The target, BgtE-5665 from Blumeria: MKTFQIASIVAVLSFLKPIVAKKLFYCGPAEVSVEHVDSVAKYLWTHKIWTYQSDHEGAFPHYYGESDYGELRKFPLLPSGFVWTFGSFNHYVVSNEKGDYIKLYYVGTDGTVECDIPRD

The starting binder, a nanobody: QVKLQQSGGGLVQPGGSLRLSCAASESVSNIVSRGWYRQAPGNQRELVATITSKGREIYADSVKGRFTISRDNAKNTVYLQMNNLEPGDTAVYYCNLVAKVNDPDEDDYWGQGTQVTVSS

Backbone model:
């Protein structure tokens, strides 16, 4: 008289409920989440047009240029997952308003590098 | 090698007008934007106005309707016409030029600064 462990299997699977996996990758020396990149890419179009930092970097989000995807804007990214509001940064996002152009950059000592954002 | 030379500025009474000029020492390729920032004592540098390479003008809310940015590409010069000046406009004004030498790198050029003082 053994109850099959169907309930135990279901309970284990319930503990393994699908969660939104935080997909992580390296961009320069820092580990960054894809979710955070996408959040910042959207945020910079809804954030006030101007947030300032030290006096040599200008204000953000700011006009980055034009592309086949329309206007591009730039905003700093903190690998920690917090939204940048002031101060220094080594990463930034460039995105269009529609959200189908998103790039991540790392500012290193040897120049700026585009990081590959893992996509399914 | 590119130098930005500012001119204009000075002391005016409230309600007065000034025009700032900023000339680049040479023609600059791949200009993204030109603009004006200001910094009052004890504050961080803040955006005043930007004109993009396509001629779109972006203004801080505090100066909309009073300040006008314009450019003369033949003279490598950007202008800021400041009307109806208020004591809160008192600051050092810096011109800025952003260009892309090697995408994604942005080169920022800054003028030497000019004092604008609005005092009764």
């Amino acid at each position: 008289m053994k109850t099959f462990q169907i309930a135990s299997i279901v309970a284990v699977l319930s503990f393994l409920k699908p969660i939104v996996a935080k997909k992580l990758f390296y961009c320069g020396p820092a580990e960054v989440s894809v979710e955070h990149v996408d959040s910042v890419a959207k945020y910079l179009w809804t954030h006030k047009i101007w947030t300032y930092q030290s006096d040599h970097e200008g204000a953000f989000p700011h006009y980055y240029g034009e592309s086949d995807y329309g206007e591009l804007r730039k905003f700093p990214l903190l690998p920690s997952g917090f939204v940048w509001t002031f101060g220094s940064f080594n990463h930034y996002v460039v995105s269009n308003e529609k959200g189908d152009y998103i790039k991540l950059y790392y500012v290193g000592t040897d120049g700026t590098v585009e990081c590959d954002i893992p996509r399914d | 090698q590119v130098k930005l030379q500012q001119s204009g500025g000075g002391l005016v009474q409230p309600g007065g007008s000034l025009r700032l000029s900023c000339a680049a020492s040479e023609s600059v390729s791949n200009i993204v934007s030109r603009g004006w920032y200001r910094q009052a004592p004890g504050n961080q540098r803040e955006l005043v106005a930007t004109i993009t390479s396509k001629g779109r003008e972006i203004y801080a809310d505090s100066v909309k309707g009073r300040f006008t940015i314009s450019r003369d590409n033949a003279k490598n010069t950007v202008y800021l016409q400041m009307n109806n000046l208020e004591p809160g406009d008192t600051a050092v004004y810096y011109c800025n030029l952003v260009a892309k030498v090697n995408d994604p790198d942005e080169d920022d050029y800054w003028g030497q600064g000019t004092q604008v003082t609005v005092s009764s």

The site combined target strands carrying H62, Y63, Y64, E66, E71 and K74 with loop residues around W50. The binder's CDR1 lay against target Y63 and Y64, CDR2 faced the two glutamates, CDR3 reached target Y64, K74 and T112, and the framework met the loop. Numbering is sequential along each chain, not by an antibody scheme. Every structure and outcome here was computed, and none was measured. Each design was compared with the baseline, the best binder up to that point.

The first design swapped P to G at position 104, in the binder's CDR3. Compared with the start, it produced tighter predicted binding. Proline had rested on target Y105 and T112, whereas glycine's backbone hydrogen-bonded to target Y64 and Y92. Proline is rigid and lacks a backbone NH, so removing it probably let the loop make these bonds. This became the baseline.

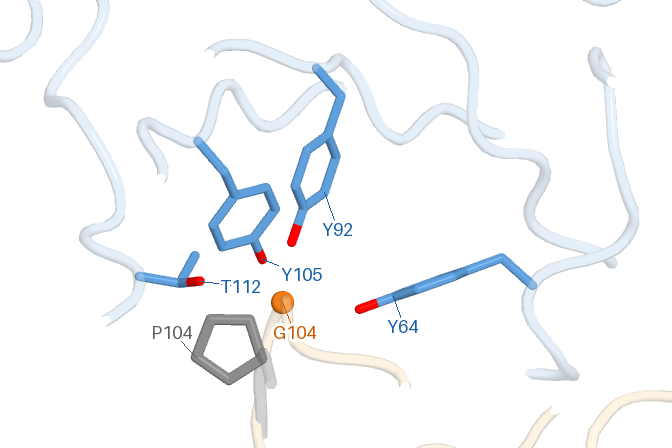
P to G at position 104, with the old side chain gray, the new residue orange, and target Y64, Y92, Y105 and T112 blue. Here and below, any dashes link polar atoms that lie close in one sampled model; the text goes by what most predictions agree on, which may be fewer bonds.

Adding T to R at position 52, in CDR2, was expected to make binding far weaker. Threonine had touched target Y63. The variant could not be placed reliably on the target, leaving no contacts to explain the loss, and the swap was dropped.

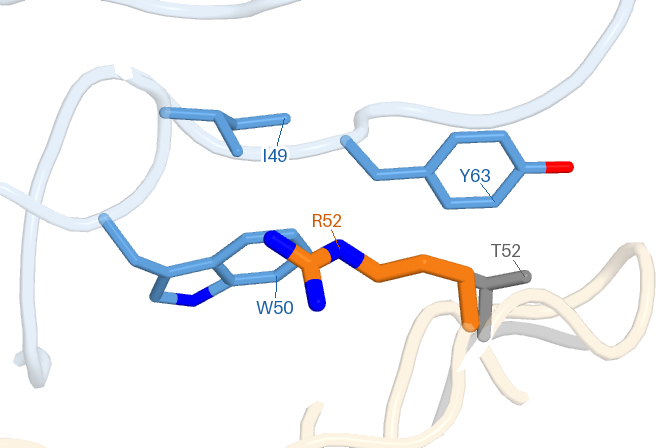
T to R at position 52, laid onto the earlier design's pose beside target I49, W50 and Y63.

With V to I at position 32 and G to S at position 104, modelled affinity fell far below the baseline. Binder V32, in CDR1, had lain against target Y63 and Y64, and G104 had bonded to target Y64 and Y92. No dependable complex emerged, and neither swap could be blamed alone. The baseline stood.

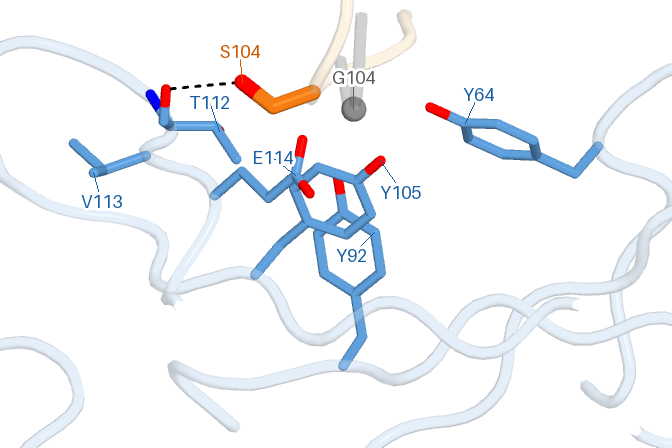
G to S at position 104, near target Y64, Y92, Y105 and T112.

The next design combined S to Y at position 33, in CDR1, with three CDR3 swaps: V to N at position 98, E to Q at position 106 and D to M at position 108. The computed result was tighter binding. Serine had only grazed target W50, while tyrosine packed against both W50 and Y63. Binder position 98 made no lasting contact in either form. Glutamine gave up a salt bridge to target K74 and a hydrogen bond to target H62, bonding instead to the backbone of target Y64. Methionine stayed against target E57 without aspartate's like charge. Aromatic packing and reduced repulsion may both have helped, though this design could not separate them. All four swaps were carried forward.

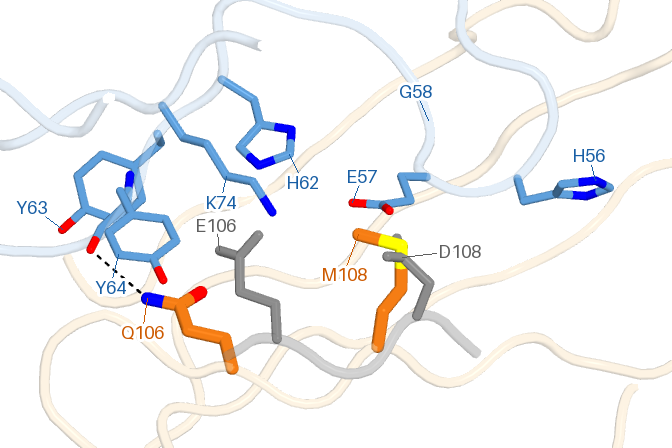
E to Q at position 106 and D to M at position 108, with target E57, H62, Y64 and K74.

G to N at position 104 produced predicted binding about equal to the baseline's. Asparagine kept the backbone bond to target Y92 and lost the one to Y64, but leaned on target Y105 and T112 and bonded to the latter's backbone. The gains apparently offset the losses, so there seemed to be room for a side chain here. Glycine was retained.

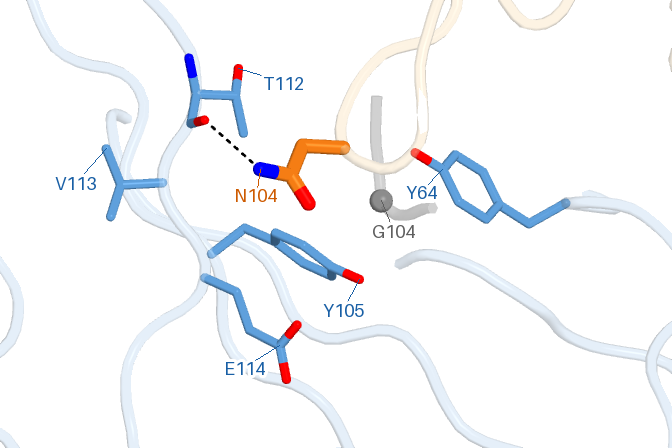
G to N at position 104, beside target Y64, Y105 and T112.

Introducing D to Y at position 105, in CDR3, was expected to weaken binding greatly. Aspartate's backbone had hydrogen-bonded to target Y64, whereas tyrosine merely brushed target Y64, Y92 and T112. Binder K54 and W110 also lost contacts, suggesting that the bulky ring disturbed the fit beyond its own loop. The swap was discarded.

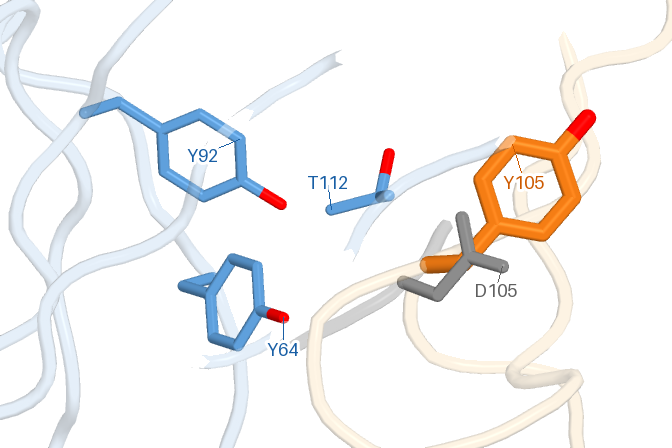
D to Y at position 105, with target Y64, Y92 and T112.

Another design carried V to I at position 32, K to H at position 54, G to M at position 104 and Q to I at position 106. Its modelled affinity decreased sharply. In the baseline, binder K54 had touched target E66, and the other three had all engaged target Y64. Changing so much around one tyrosine may have been costly, but without a trustworthy structure the cause stayed open. None was kept.

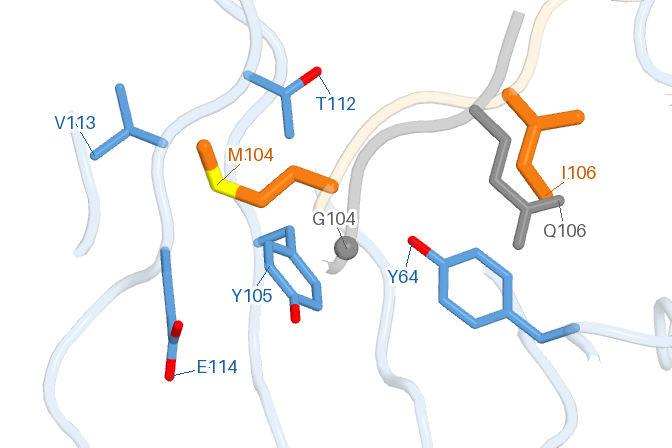
G to M at position 104 and Q to I at position 106, near target Y64, Y105 and T112.

T to R at position 52 was then tried on the current baseline, and the computation gave tighter binding. Arginine preserved threonine's contact with target Y63 and added salt bridges to target E66 and E71, despite the like charge of target R73 nearby. Its long, positively tipped side chain plausibly suited an aromatic ring bordered by acids. The same swap had fared very badly before positions 33, 98, 106 and 108 changed, so its value depended on the rest of the binder. This time it was kept.

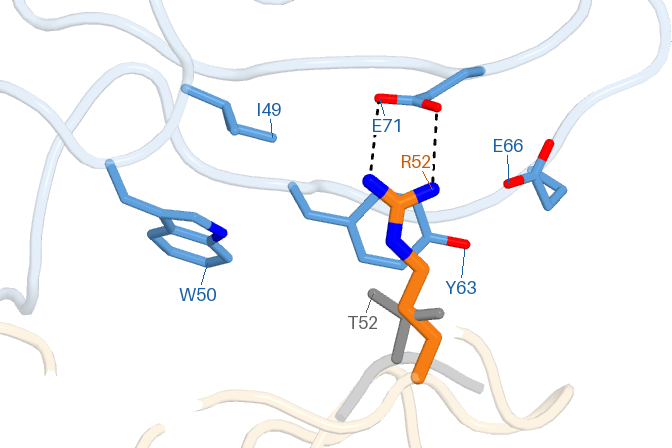
T to R at position 52, with target Y63, E66 and E71.

Together, I to Y at position 58, in CDR2, and G to V at position 104 produced tighter predicted binding than the baseline. Isoleucine had touched target W50, and the larger tyrosine reached target I49 as well. Valine kept the backbone bond to target Y64, lost that to Y92 and settled against target Y105. Either gain in nonpolar packing could have been responsible. Both swaps joined the baseline.

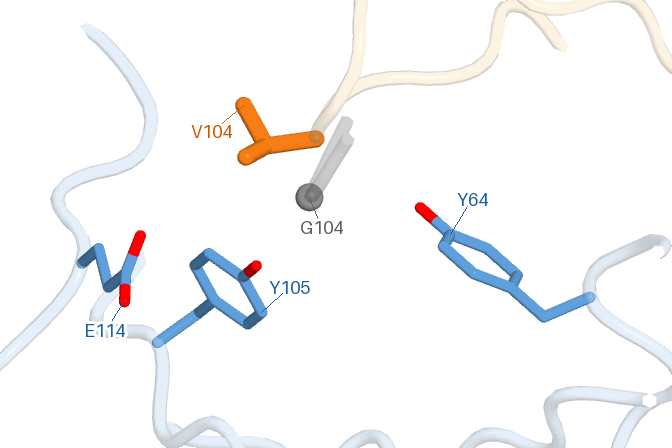
G to V at position 104, beside target Y64, Y105 and E114.

Adding Y to A at position 33, T to K at position 50, Y to F at position 58 and D to S at position 105 was expected to make binding much weaker. The first three binder residues had all packed against target W50, and D105 had hydrogen-bonded to target T112. Disrupted packing around the tryptophan was a possible cause, but the variant's placement was too uncertain to tell. The baseline was unchanged.

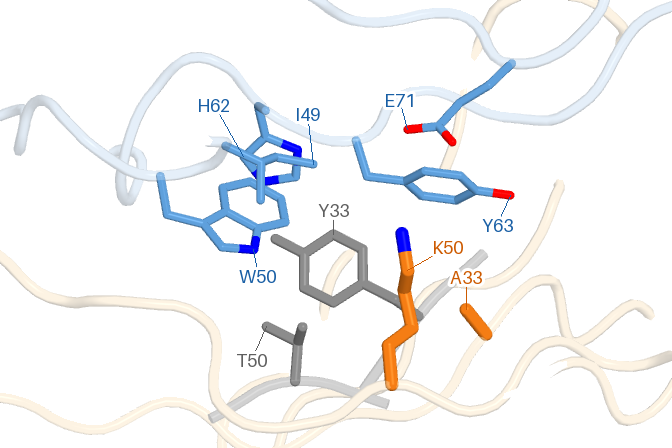
Y to A at position 33 and T to K at position 50, with target I49, W50, H62 and Y63.

With V to S at position 32, T to A at position 50, R to S at position 52 and Y to E at position 58, predicted affinity dropped steeply. The original residues had covered target I49, W50 and Y63, with the arginine also paired to target E71. No reliable complex was obtained, so it was only an inference that smaller or acidic replacements served this largely hydrophobic surface poorly. These swaps were set aside.

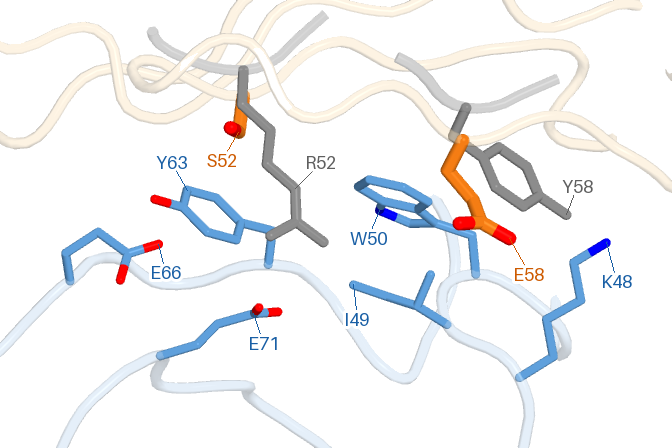
Y to E at position 58 and R to S at position 52, near target I49, W50, Y63 and E71.

For Y to V at position 58 alone, the computed outcome was weaker binding. Valine still touched target W50 but no longer reached I49, and framework contacts with target S54 and D55 disappeared. Hydrophobicity alone seemed insufficient without the ring's reach. Tyrosine stayed.

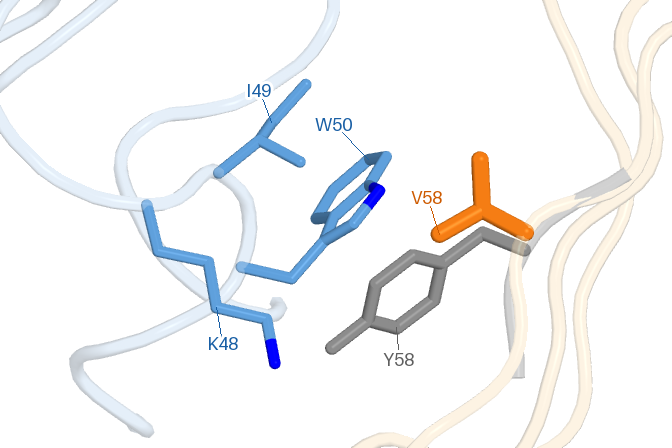
Y to V at position 58, beside target K48, I49 and W50.

Q to E at position 106, a return to the starting residue, produced tighter predicted binding. Glutamate lost glutamine's bond to the backbone of target Y64 but still packed on that residue, and it recovered the hydrogen bond to target H62 and the salt bridge to target K74. These probably outweighed repulsion from target E57. Glutamine had arrived in a successful group of swaps, a reminder that not every member of such a group need be helpful. Glutamate entered the baseline.

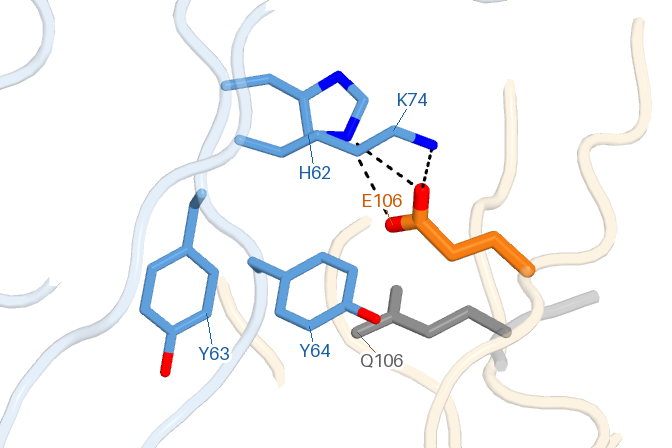
Q to E at position 106, with target H62, Y63, Y64 and K74.

Y to S at position 33, also a return to the starting residue, was expected to make binding far weaker. Tyrosine had spanned target W50 and Y63, while serine scarcely reached Y63. Tested alone, the position proved important to the prediction, most likely because a large ring could meet both target aromatics. Tyrosine was retained.

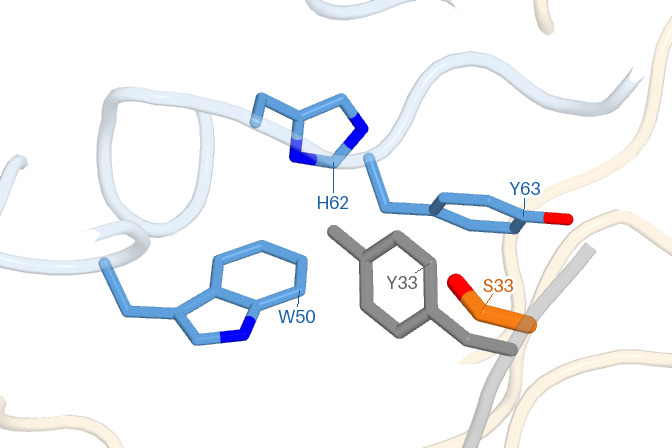
Y to S at position 33, near target W50, H62 and Y63.

With V to G at position 32, modelled affinity decreased relative to the baseline. Valine had sat against target Y63 and Y64, but glycine made only glancing contact with Y63. Lost nonpolar packing, perhaps with a more flexible CDR1, was the likely reason. The swap was not kept.

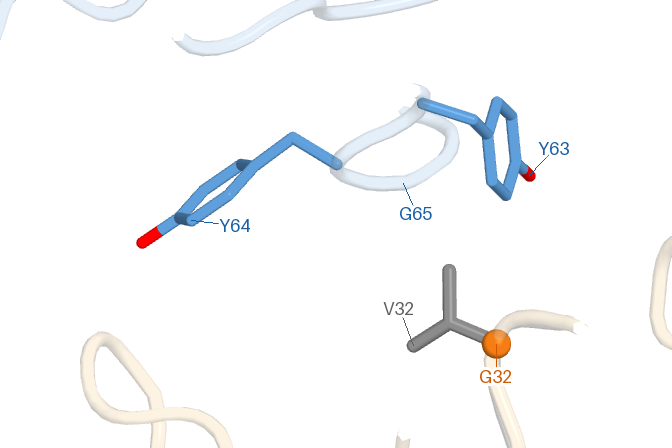
V to G at position 32, beside target Y63, Y64 and G65.

A further design combined T to I at position 50, R to H at position 52, R to N at position 56 and D to K at position 103. It was computed to bind more weakly. Isoleucine kept the contact with target W50, and position 103 hardly touched target Y64 before or after. Histidine still met target Y63, but replacing the two CDR2 arginines removed the salt bridges to target E66 and E71. That was the likeliest cost, although no swap was isolated. The baseline held.

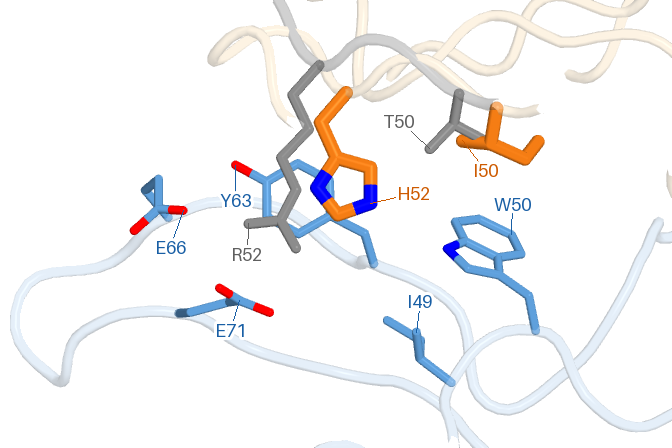
R to H at position 52 and T to I at position 50, with target W50, Y63, E66 and E71.

The best design overall was the one that restored binder E106, and it was predicted to bind far more tightly than the start, with a confidently modelled interface. It differed from the start by carrying Y33, R52, Y58, N98, V104 and M108.

Its sequence: QVKLQQSGGGLVQPGGSLRLSCAASESVSNIVYRGWYRQAPGNQRELVATIRSKGREYYADSVKGRFTISRDNAKNTVYLQMNNLEPGDTAVYYCNLNAKVNDVDEDMYWGQGTQVTVSS

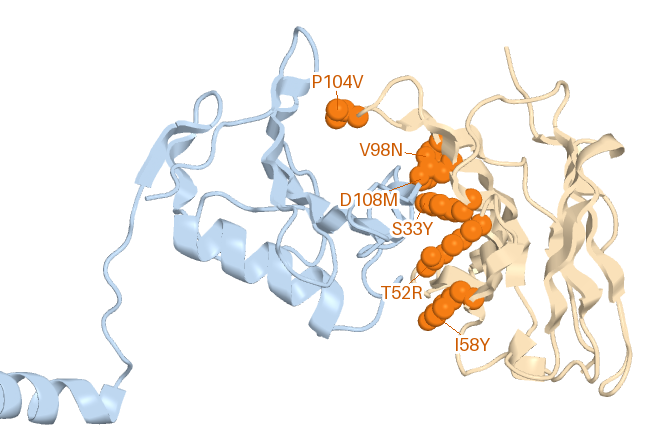
The whole final complex, with the target pale blue, the binder pale orange and the side chains that differ from the start as orange spheres.

Against this target, the predictions favored a binder that covered the exposed aromatics and matched the charges around them. That meant a large ring at binder position 33 for target W50 and Y63, another at 58 for target I49 and W50, and valine at 32 for target Y63 and Y64. Binder arginines at 52 and 56 complemented the acidic patch of target E66 and E71, although R52 helped only after other swaps were in place. Glutamate at binder position 106 suited target H62 and K74.

Elsewhere in CDR3, the favored designs had a residue at 104 whose backbone could hydrogen-bond, such as glycine or valine, and kept aspartate at 105. Neutral M108 avoided a like charge beside target E57, but neither it nor binder N98 was tested alone. The predictions argued against proline at 104, tyrosine at 105, shrinking the side chains at 32, 33 or 58 and, less certainly, stripping CDR2 of its arginines.